Target, an acyl carrier protein from Streptomyces: MTSTMANSQQTTADKDELRAIVARVLELGTEEVTDDAGFRDDLGVDSLALLEIATQIEAAFGVSLTDDDISAADTLDEIQQLLDKARRSDS

Starting nanobody, numbered sequentially along the chain: DVQLVESGGGVVQPGGSLRLSCVASGYTVSSGATGWYRQAPGKEREKVAHILSNGRTGYADSAKGRFTISRDESKNTVYLQMNSLRPEDTAAYYCRAYVFRLGRAYWGQGTLVTVSS

Co-folded model of the target and the binder:
């Protein structure tokens, strides 16, 4: 039971769930939340919305995220990196 | 029909206190994030405090230790308790809510706070 052999499929499943959370909080279609779309520049995300997305991610994945980390993240890929880091530290 | 109505602003001397209220309708305050913002004349609007749906709070450096955000779900209201007020706190204060089921943010009309001797 090692995480390395399922790494790319687990990352894809995680990213799909993250995309769904982000799309739901922002009331966007999942197609609009691309991996590298800028939350601020491309999607016009409010800072309160971004912090709220963090709470939904914490609940969905059982992790803890800091406000500073979330405020610095600007894309779905960056959120995925935060999730990956949090799971290594918390699990 | 989301509405946010602020109240509690006024004129106060330096060192004084005020409690602002933001009464929400059209959604439940615990189902979104709420922030208090302020705008002084000639300056950009800035967030001073927020409370998230799970109750987690955060503050701007200028507000830490002096302002406290809280909410009362039975009154569907978010509060900003402002203590140790200074002349630089003079501004129009606005409540802003992000309502995630509606996918957008809403502003109140604002309440004016003047701190002067």
């Amino acid at each position: 039971m090692t995480s390395t052999m399922a790494n790319s499929q687990q990352t894809t499943a995680d990213k799909d769930e993250l995309r769904a959370i982000v799309a739901r909080v922002l009331e966007l279609g999942t197609e609009e939340v691309t991996d590298d779309a800028g939350f601020r520049d491309d999607l016009g995300v409010d800072s309160l919305a971004l912090l709220e997305i963090a709470t939904q991610i914490e609940a969905a994945f059982g992790v803890s995220l800091t406000d500073d980390d979330i405020s610095a993240a600007d894309t779905l890929d960056e959120i995925q990196q935060l999730l990956d880091k949090a799971r290594r530290s918390d699990s | 029909d989301v509405q946010l109505v602020e109240s509690g602003g006024g004129v106060v001397q330096p060192g004084g206190s005020l409690r602002l209220s933001c009464v929400a309708s059209g959604y439940t305050v615990s189902s979104g994030a709420t922030g208090w913002y302020r705008q002084a004349p000639g300056k950009e609007r800035e967030k001073v405090a927020h409370i998230l749906s799970n109750g987690r709070t955060g503050y701007a450096d200028s507000a830490k230790g002096r302002f406290t955000i809280s909410r009362d779900e039975s009154k569907n209201t978010v509060y900003l308790q402002m203590n140790s007020l200074r002349p630089e706190d003079t501004a129009a204060y606005y409540c802003r809510a992000y309502v995630f089921r509606l996918g957008r943010a809403y502003w109140g009309q604002g309440t004016l706070v003047t701190v002067s001797s």

Every structure and outcome here is a computed prediction, and no affinity was measured.

## Round 1: position 96

Mutant R96S was predicted to preserve target binding. In the binder's CDR3, R96 had formed a salt bridge with target D46 and packed against target L48, whereas serine only grazed L48. The salt bridge apparently added little net benefit. The starting design remained the current lead.

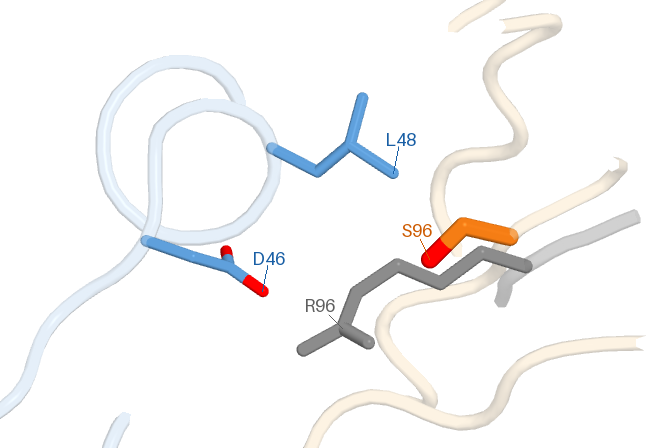
R96S beside target D46 and L48, with the old side chain gray, the new one orange and target residues blue. Throughout, dashed lines are the polar contacts of just the one model drawn; the text follows the consensus of the predictions, so the two can differ.

## Round 2: position 53

Carrying S53N, the binder was predicted to bind far worse than the current lead. In CDR2, S53 had hydrogen-bonded to target E52 through both backbone and side chain. The variant could not be placed reliably on the target, perhaps because the longer amide did not fit where the hydroxyl had.

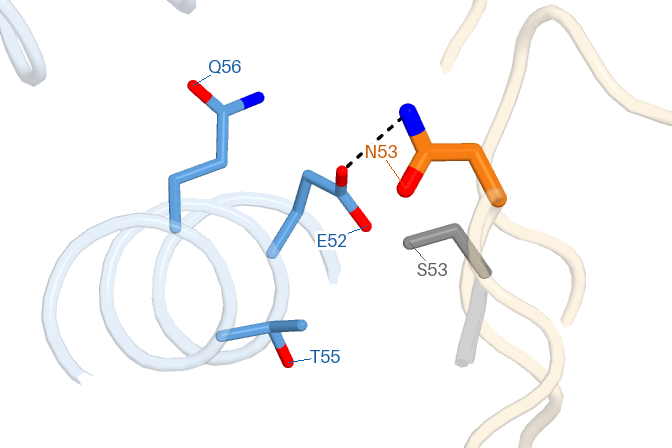
S53N with target E52, T55 and Q56.

## Round 3: position 98

For Y98H, the predicted binding was about unchanged, and the swap was not kept. Like tyrosine, this CDR3 histidine hydrogen-bonded to the backbone of target V25 and lay against V25 and A49, but it touched E52 instead of L48. Binder H50 picked up L48, while binder L52 lost target T55 and binder R56 lost its salt bridge to target D67. These changes seemed to balance out.

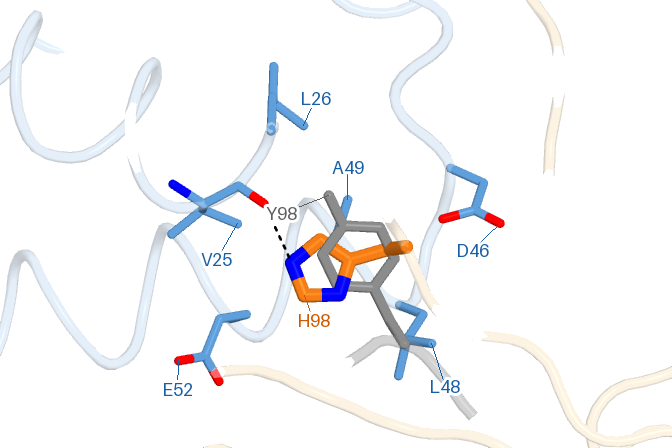
Y98H with target V25, L48, A49 and E52.

## Round 4: CDR2 and CDR3

Mutant S53H+R96K+L102H+G103Y showed diminished binding in the prediction. No dependable model of the complex emerged. Losing the serine that bonded to target E52 was a plausible cause, given round 2, but the four swaps could not be separated.

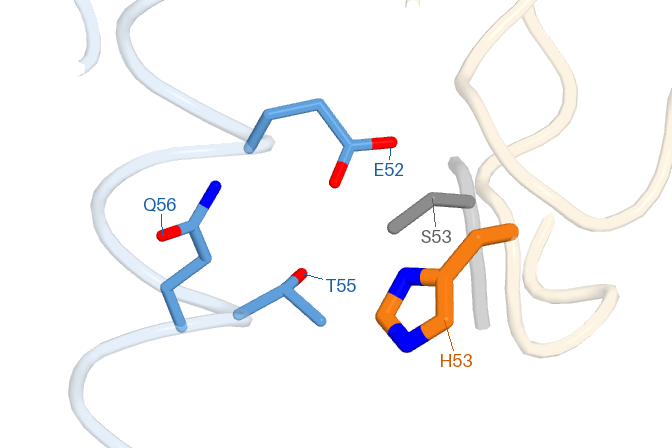
S53H with target E52, T55 and Q56.

## Round 5: position 98

Carrying Y98W, the binder was expected to bind like the current lead, which stayed in place. Tryptophan kept the packing on target V25, L48 and A49 and also reached L26 and D46. However, the hydrogen bond to the V25 backbone disappeared, as did binder N54's contact with target T55. The site seemed to accept aromatic rings of several sizes.

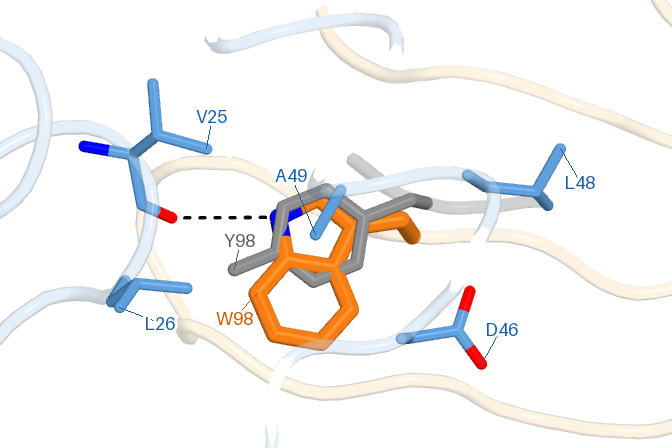
Y98W with target V25, L26, D46, L48 and A49.

## Round 6: position 102

With L102R, computed binding was essentially unchanged, and the swap was set aside. The CDR3 leucine had only brushed target E27, and arginine found no lasting partner. Placing a positive charge near an acidic residue did not guarantee a salt bridge.

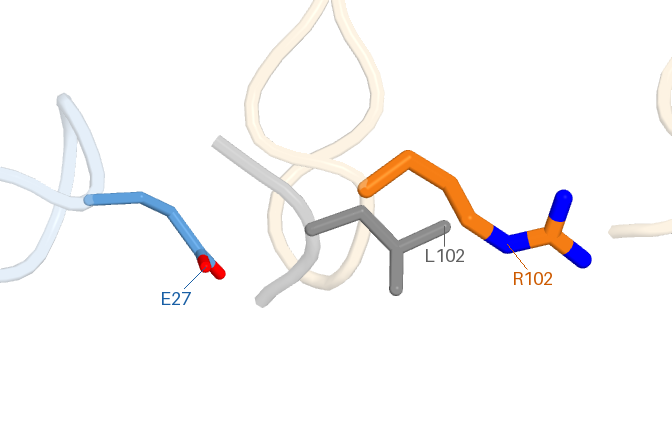
L102R with target E27.

## Round 7: position 33

Mutant A33L had sharply diminished predicted binding. The CDR1 alanine had rested against target L48, and with leucine the binding mode became uncertain. Pairing two leucines might look attractive, but this close contact probably could not take the extra hydrophobic bulk.

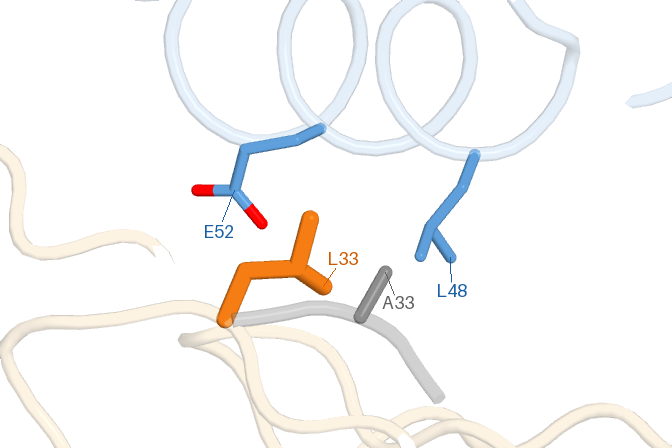
A33L with target L48 and E52.

## Round 8: CDR2 and CDR3

Carrying T57L+R96S+Y98F+A105S, the binder was predicted to bind better and became the current lead. F98 gave up tyrosine's hydrogen bond but nestled against target V25, L26, L48, A49 and E52. Binder S96 dropped the salt bridge to target D46, and S105 now hydrogen-bonded to that loop residue. L57, like the threonine before it, hardly reached target D67.

Elsewhere, binder Y37 gained a hydrogen bond to target S47, and binder N54 lost target T55. R96S alone had been neutral, so the broader ring packing and the new hydrogen bonds were plausible contributors, though no single swap could be credited.

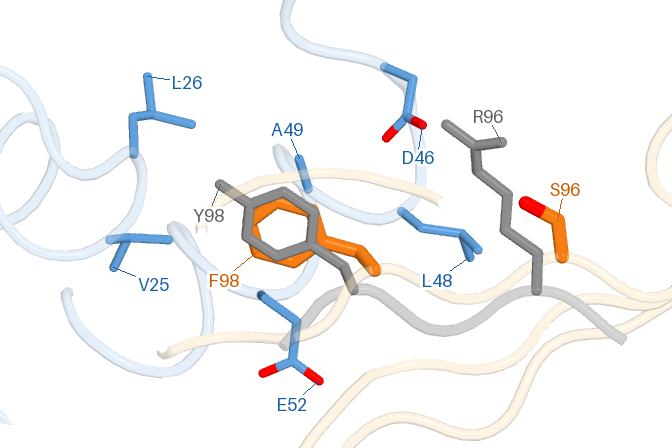
Y98F+R96S with target V25, L26, D46, L48, A49 and E52.

## Round 9: position 35

For G35S, the prediction was much weaker binding than the current lead. This CDR1 glycine lay just within reach of target L48, and the serine variant had no trustworthy placement. The absence of a side chain may have been what left room for L48.

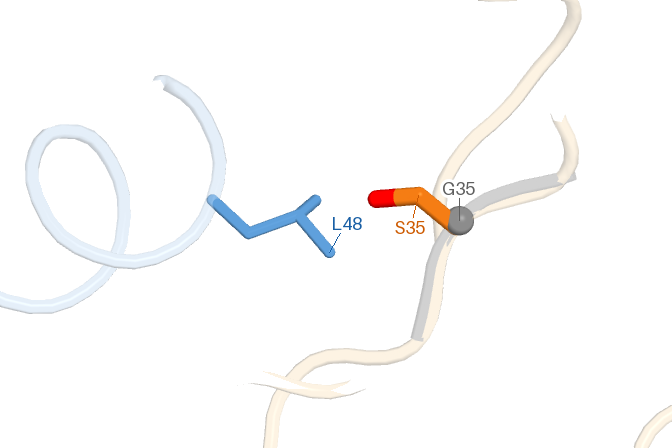
G35S, laid onto the earlier design's pose, with target L48.

## Round 10: all three CDRs

Mutant A33N+L52K+S96G+S105A showed greatly diminished binding in the model. The binder shifted on the target. A33 had packed against target L48 and E52 and bonded to E52 through its backbone; N33 instead touched L51 and hydrogen-bonded to E52 and T55. Binder K52 kept the contact with target L51 and added a salt bridge to E58.

Binder A105, Y37 and W107 settled against target L48, which G96 only skimmed. Meanwhile, the hydrogen bonds from binder positions 105, 37 and 53 to target D46, S47 and E52, respectively, were lost. The new contacts evidently did not compensate, but no one swap could be blamed.

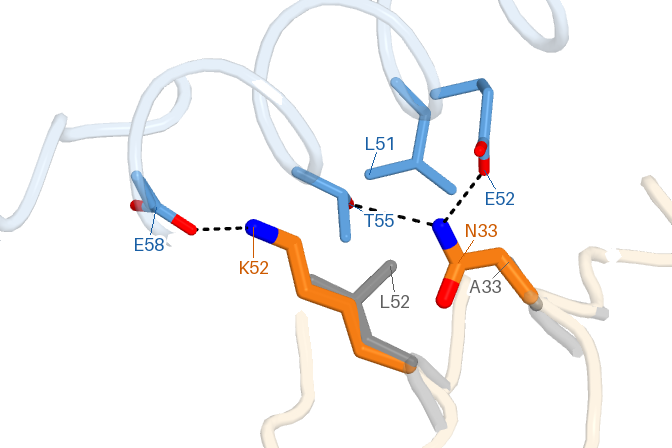
A33N+L52K with target L51, E52, T55 and E58, the old binder laid onto the new pose.

## Round 11: all three CDRs

Carrying A33T+G35V+L52M+S105Q, the binder was expected to bind far worse than the current lead. The complex could not be modelled with confidence. Valine at binder position 35 may have crowded target L48, as serine seemed to, although the swaps also altered residues that contacted target L51, E52 and D46.

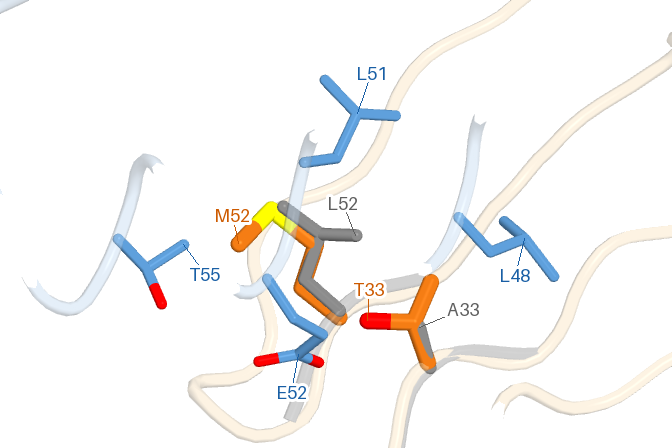
A33T+L52M, laid onto the earlier design's pose, with target L48, L51, E52 and T55.

## Round 12: position 33

With A33I, predicted binding was greatly weakened. As with leucine, no reliable binding mode was found. A branched, purely hydrophobic side chain again seemed ill suited to the spot between target L48 and the charged E52.

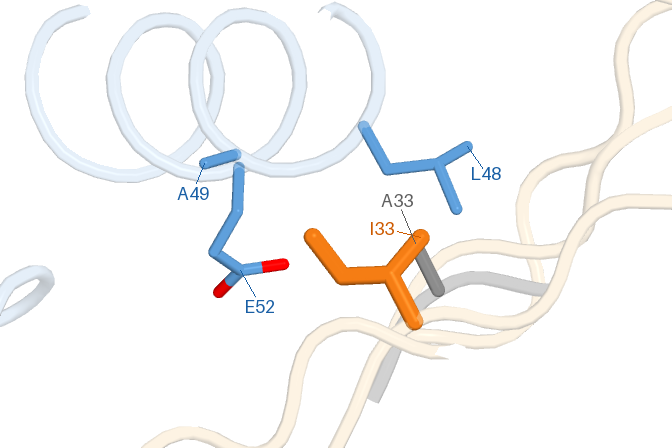
A33I with target L48, A49 and E52.

## Round 13: CDR2 and CDR3

Mutant L57T+F98Y+R101E+G103R had diminished predicted binding. Of phenylalanine's packing partners on the target, Y98 retained only A49. Binder E101 brought a negative charge close to target E27, while R103 leaned on target E27 and L28. Binder T57 made no steady contact, and binder Y37 lost its bond to target S47. Thinner packing and charge repulsion were both possible causes.

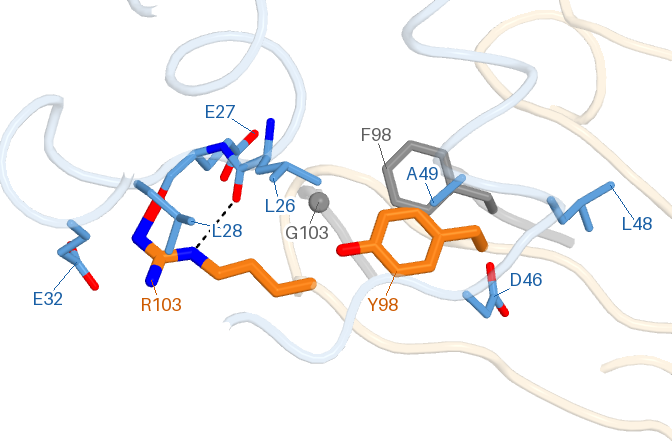
F98Y+G103R with target L26, E27, L28, D46, L48 and A49.

## Round 14: position 103

Carrying G103D, the binder was predicted to bind worse than the current lead. The CDR3 glycine had lightly touched target V25, L26 and E27, where a helix gives way to a loop. Aspartate put its carboxylate near that of E27, a likely source of repulsion. The bond from binder Y37 to target S47 was also lost.

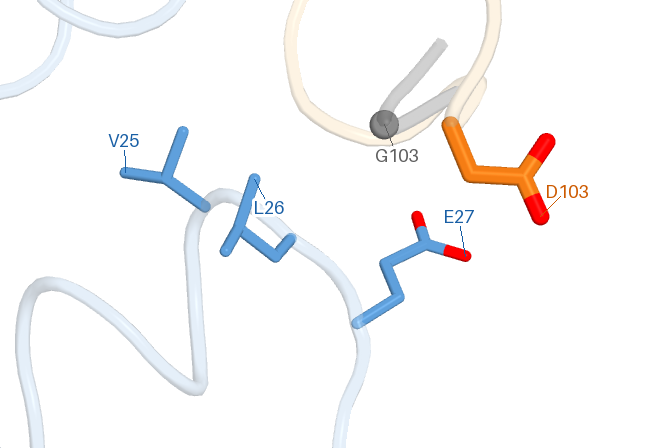
G103D with target V25, L26 and E27.

## Round 15: position 103

For G103R, modelled binding was about the same, so the current lead stood. Arginine lay against target L26 and L28 without forming a salt bridge to E27, and binder F100 gained target L26 and A49. In exchange, binder A33, Y37 and F98 lost their packing on target E52, bond to S47 and packing on V25, respectively. This neutral result suggested that the loss in round 13 involved the other swaps.

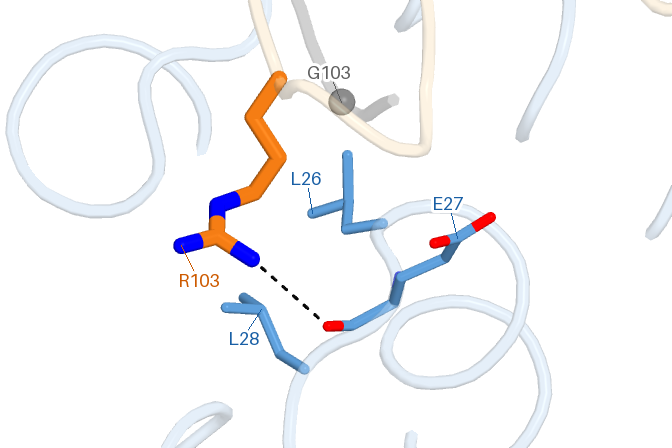
G103R with target L26, E27 and L28, the old binder laid onto the new pose.

## Round 16: CDR1 and CDR3

Mutant G32Y+A33R+G35P+G103S showed a steep drop in predicted binding. It yielded no credible placement on the target. Three small CDR1 residues facing target L48 and E52 had all grown, so crowding or a distorted binder backbone was plausible, though the cause was not isolated.

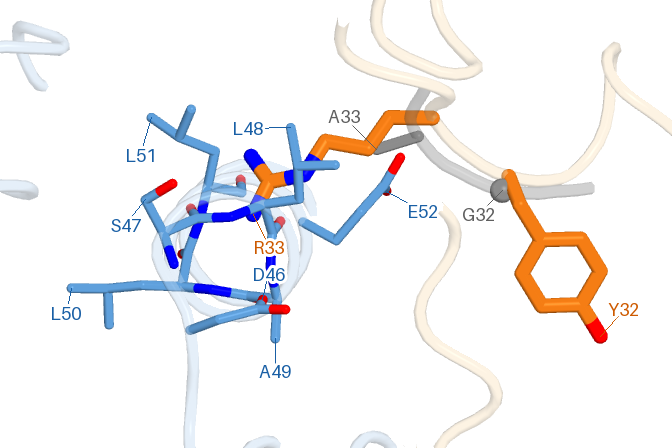
A33R+G32Y, laid onto the earlier design's pose, with target D46 through E52.

## Round 17: all three CDRs

Carrying A33Y+L52I+L102H+S105Y, the binder was computed to bind far worse than the current lead. Its position on the target was again uncertain. Large rings had replaced the small residues facing target L48 and D46 and may not have fitted, but the other two swaps could also have contributed.

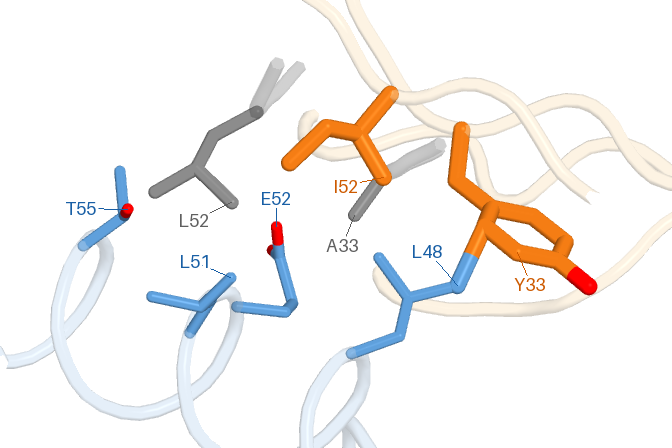
A33Y+L52I with target L48, L51, E52 and T55.

## Round 18: position 33

With A33N alone, predicted binding improved, making this the current lead. Asparagine kept alanine's packing on target L48 and added a hydrogen bond to the L48 backbone. The gain came despite lost contacts from binder positions 33 and 53 to target E52, and from binder Y37 to target S47.

Asparagine is close to leucine in size, so its flat, polar amide probably made the difference. Its presence in round 10 also showed how a combination could hide a useful swap.

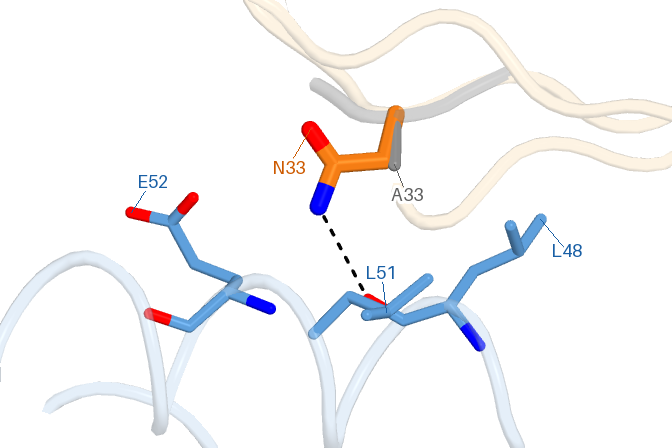
A33N with target L48, L51 and E52.

## Round 19: position 103

Mutant G103H had enhanced predicted binding and became the current lead. Where glycine had hardly touched the target, histidine hydrogen-bonded to the backbones of R24 and V25 and packed against L26 and E27. Backbone carbonyls are often exposed at the end of a helix, and the ring probably suited them better than acidic aspartate or long, flexible arginine had.

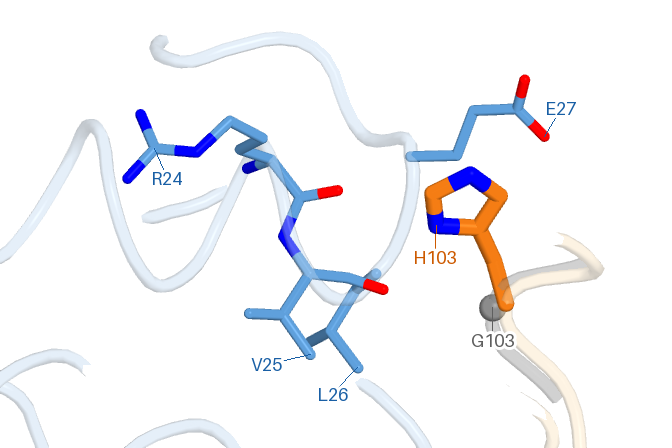
G103H with target R24, V25, L26 and E27.

## What the target wants from a binder

The best design carried A33N+T57L+R96S+Y98F+G103H+A105S. It was predicted to bind far better than the starting nanobody, with a confidently modelled interface.

Final sequence: DVQLVESGGGVVQPGGSLRLSCVASGYTVSSGNTGWYRQAPGKEREKVAHILSNGRLGYADSAKGRFTISRDESKNTVYLQMNSLRPEDTAAYYCSAFVFRLHRSYWGQGTLVTVSS

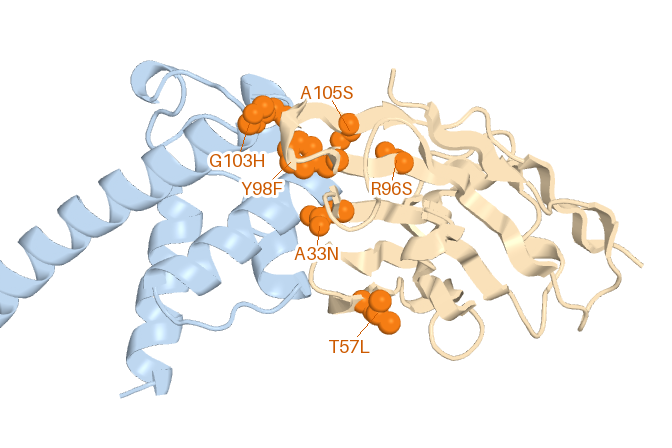
The whole final complex, with the target pale blue, the binder pale orange and the side chains that differ from the start as orange spheres.

The predictions favored polar side chains able to bond to the target's backbone while packing beside it. Binder N33 did this at target L48, and binder H103 at target R24 through E27. These were the two gains traced to single swaps.

They also favored keeping an aromatic ring at binder position 98, over target V25, L48 and A49, and were compatible with a small hydroxyl at 105 for target D46. F98 and S105 arrived together with L57 and S96, so their individual worth remained uncertain. Unchanged binder residues completed the modelled interface: H50 and L52 covered target L51, F100 lay against E52, and framework K47 bonded to S47. Binder R56 formed salt bridges with target E58 and D67 and a hydrogen bond to the L65 backbone.

The predictions argued against bulky hydrophobic residues at binder position 33, replacing G35, and negative charge near target E27. They also favored leaving S53 alone, even though its bonds to target E52 eventually disappeared. Arginine at binder position 96, 102 or 103 brought no clear predicted benefit, so close fit and well-placed hydrogen bonds appeared to matter more there than positive charge.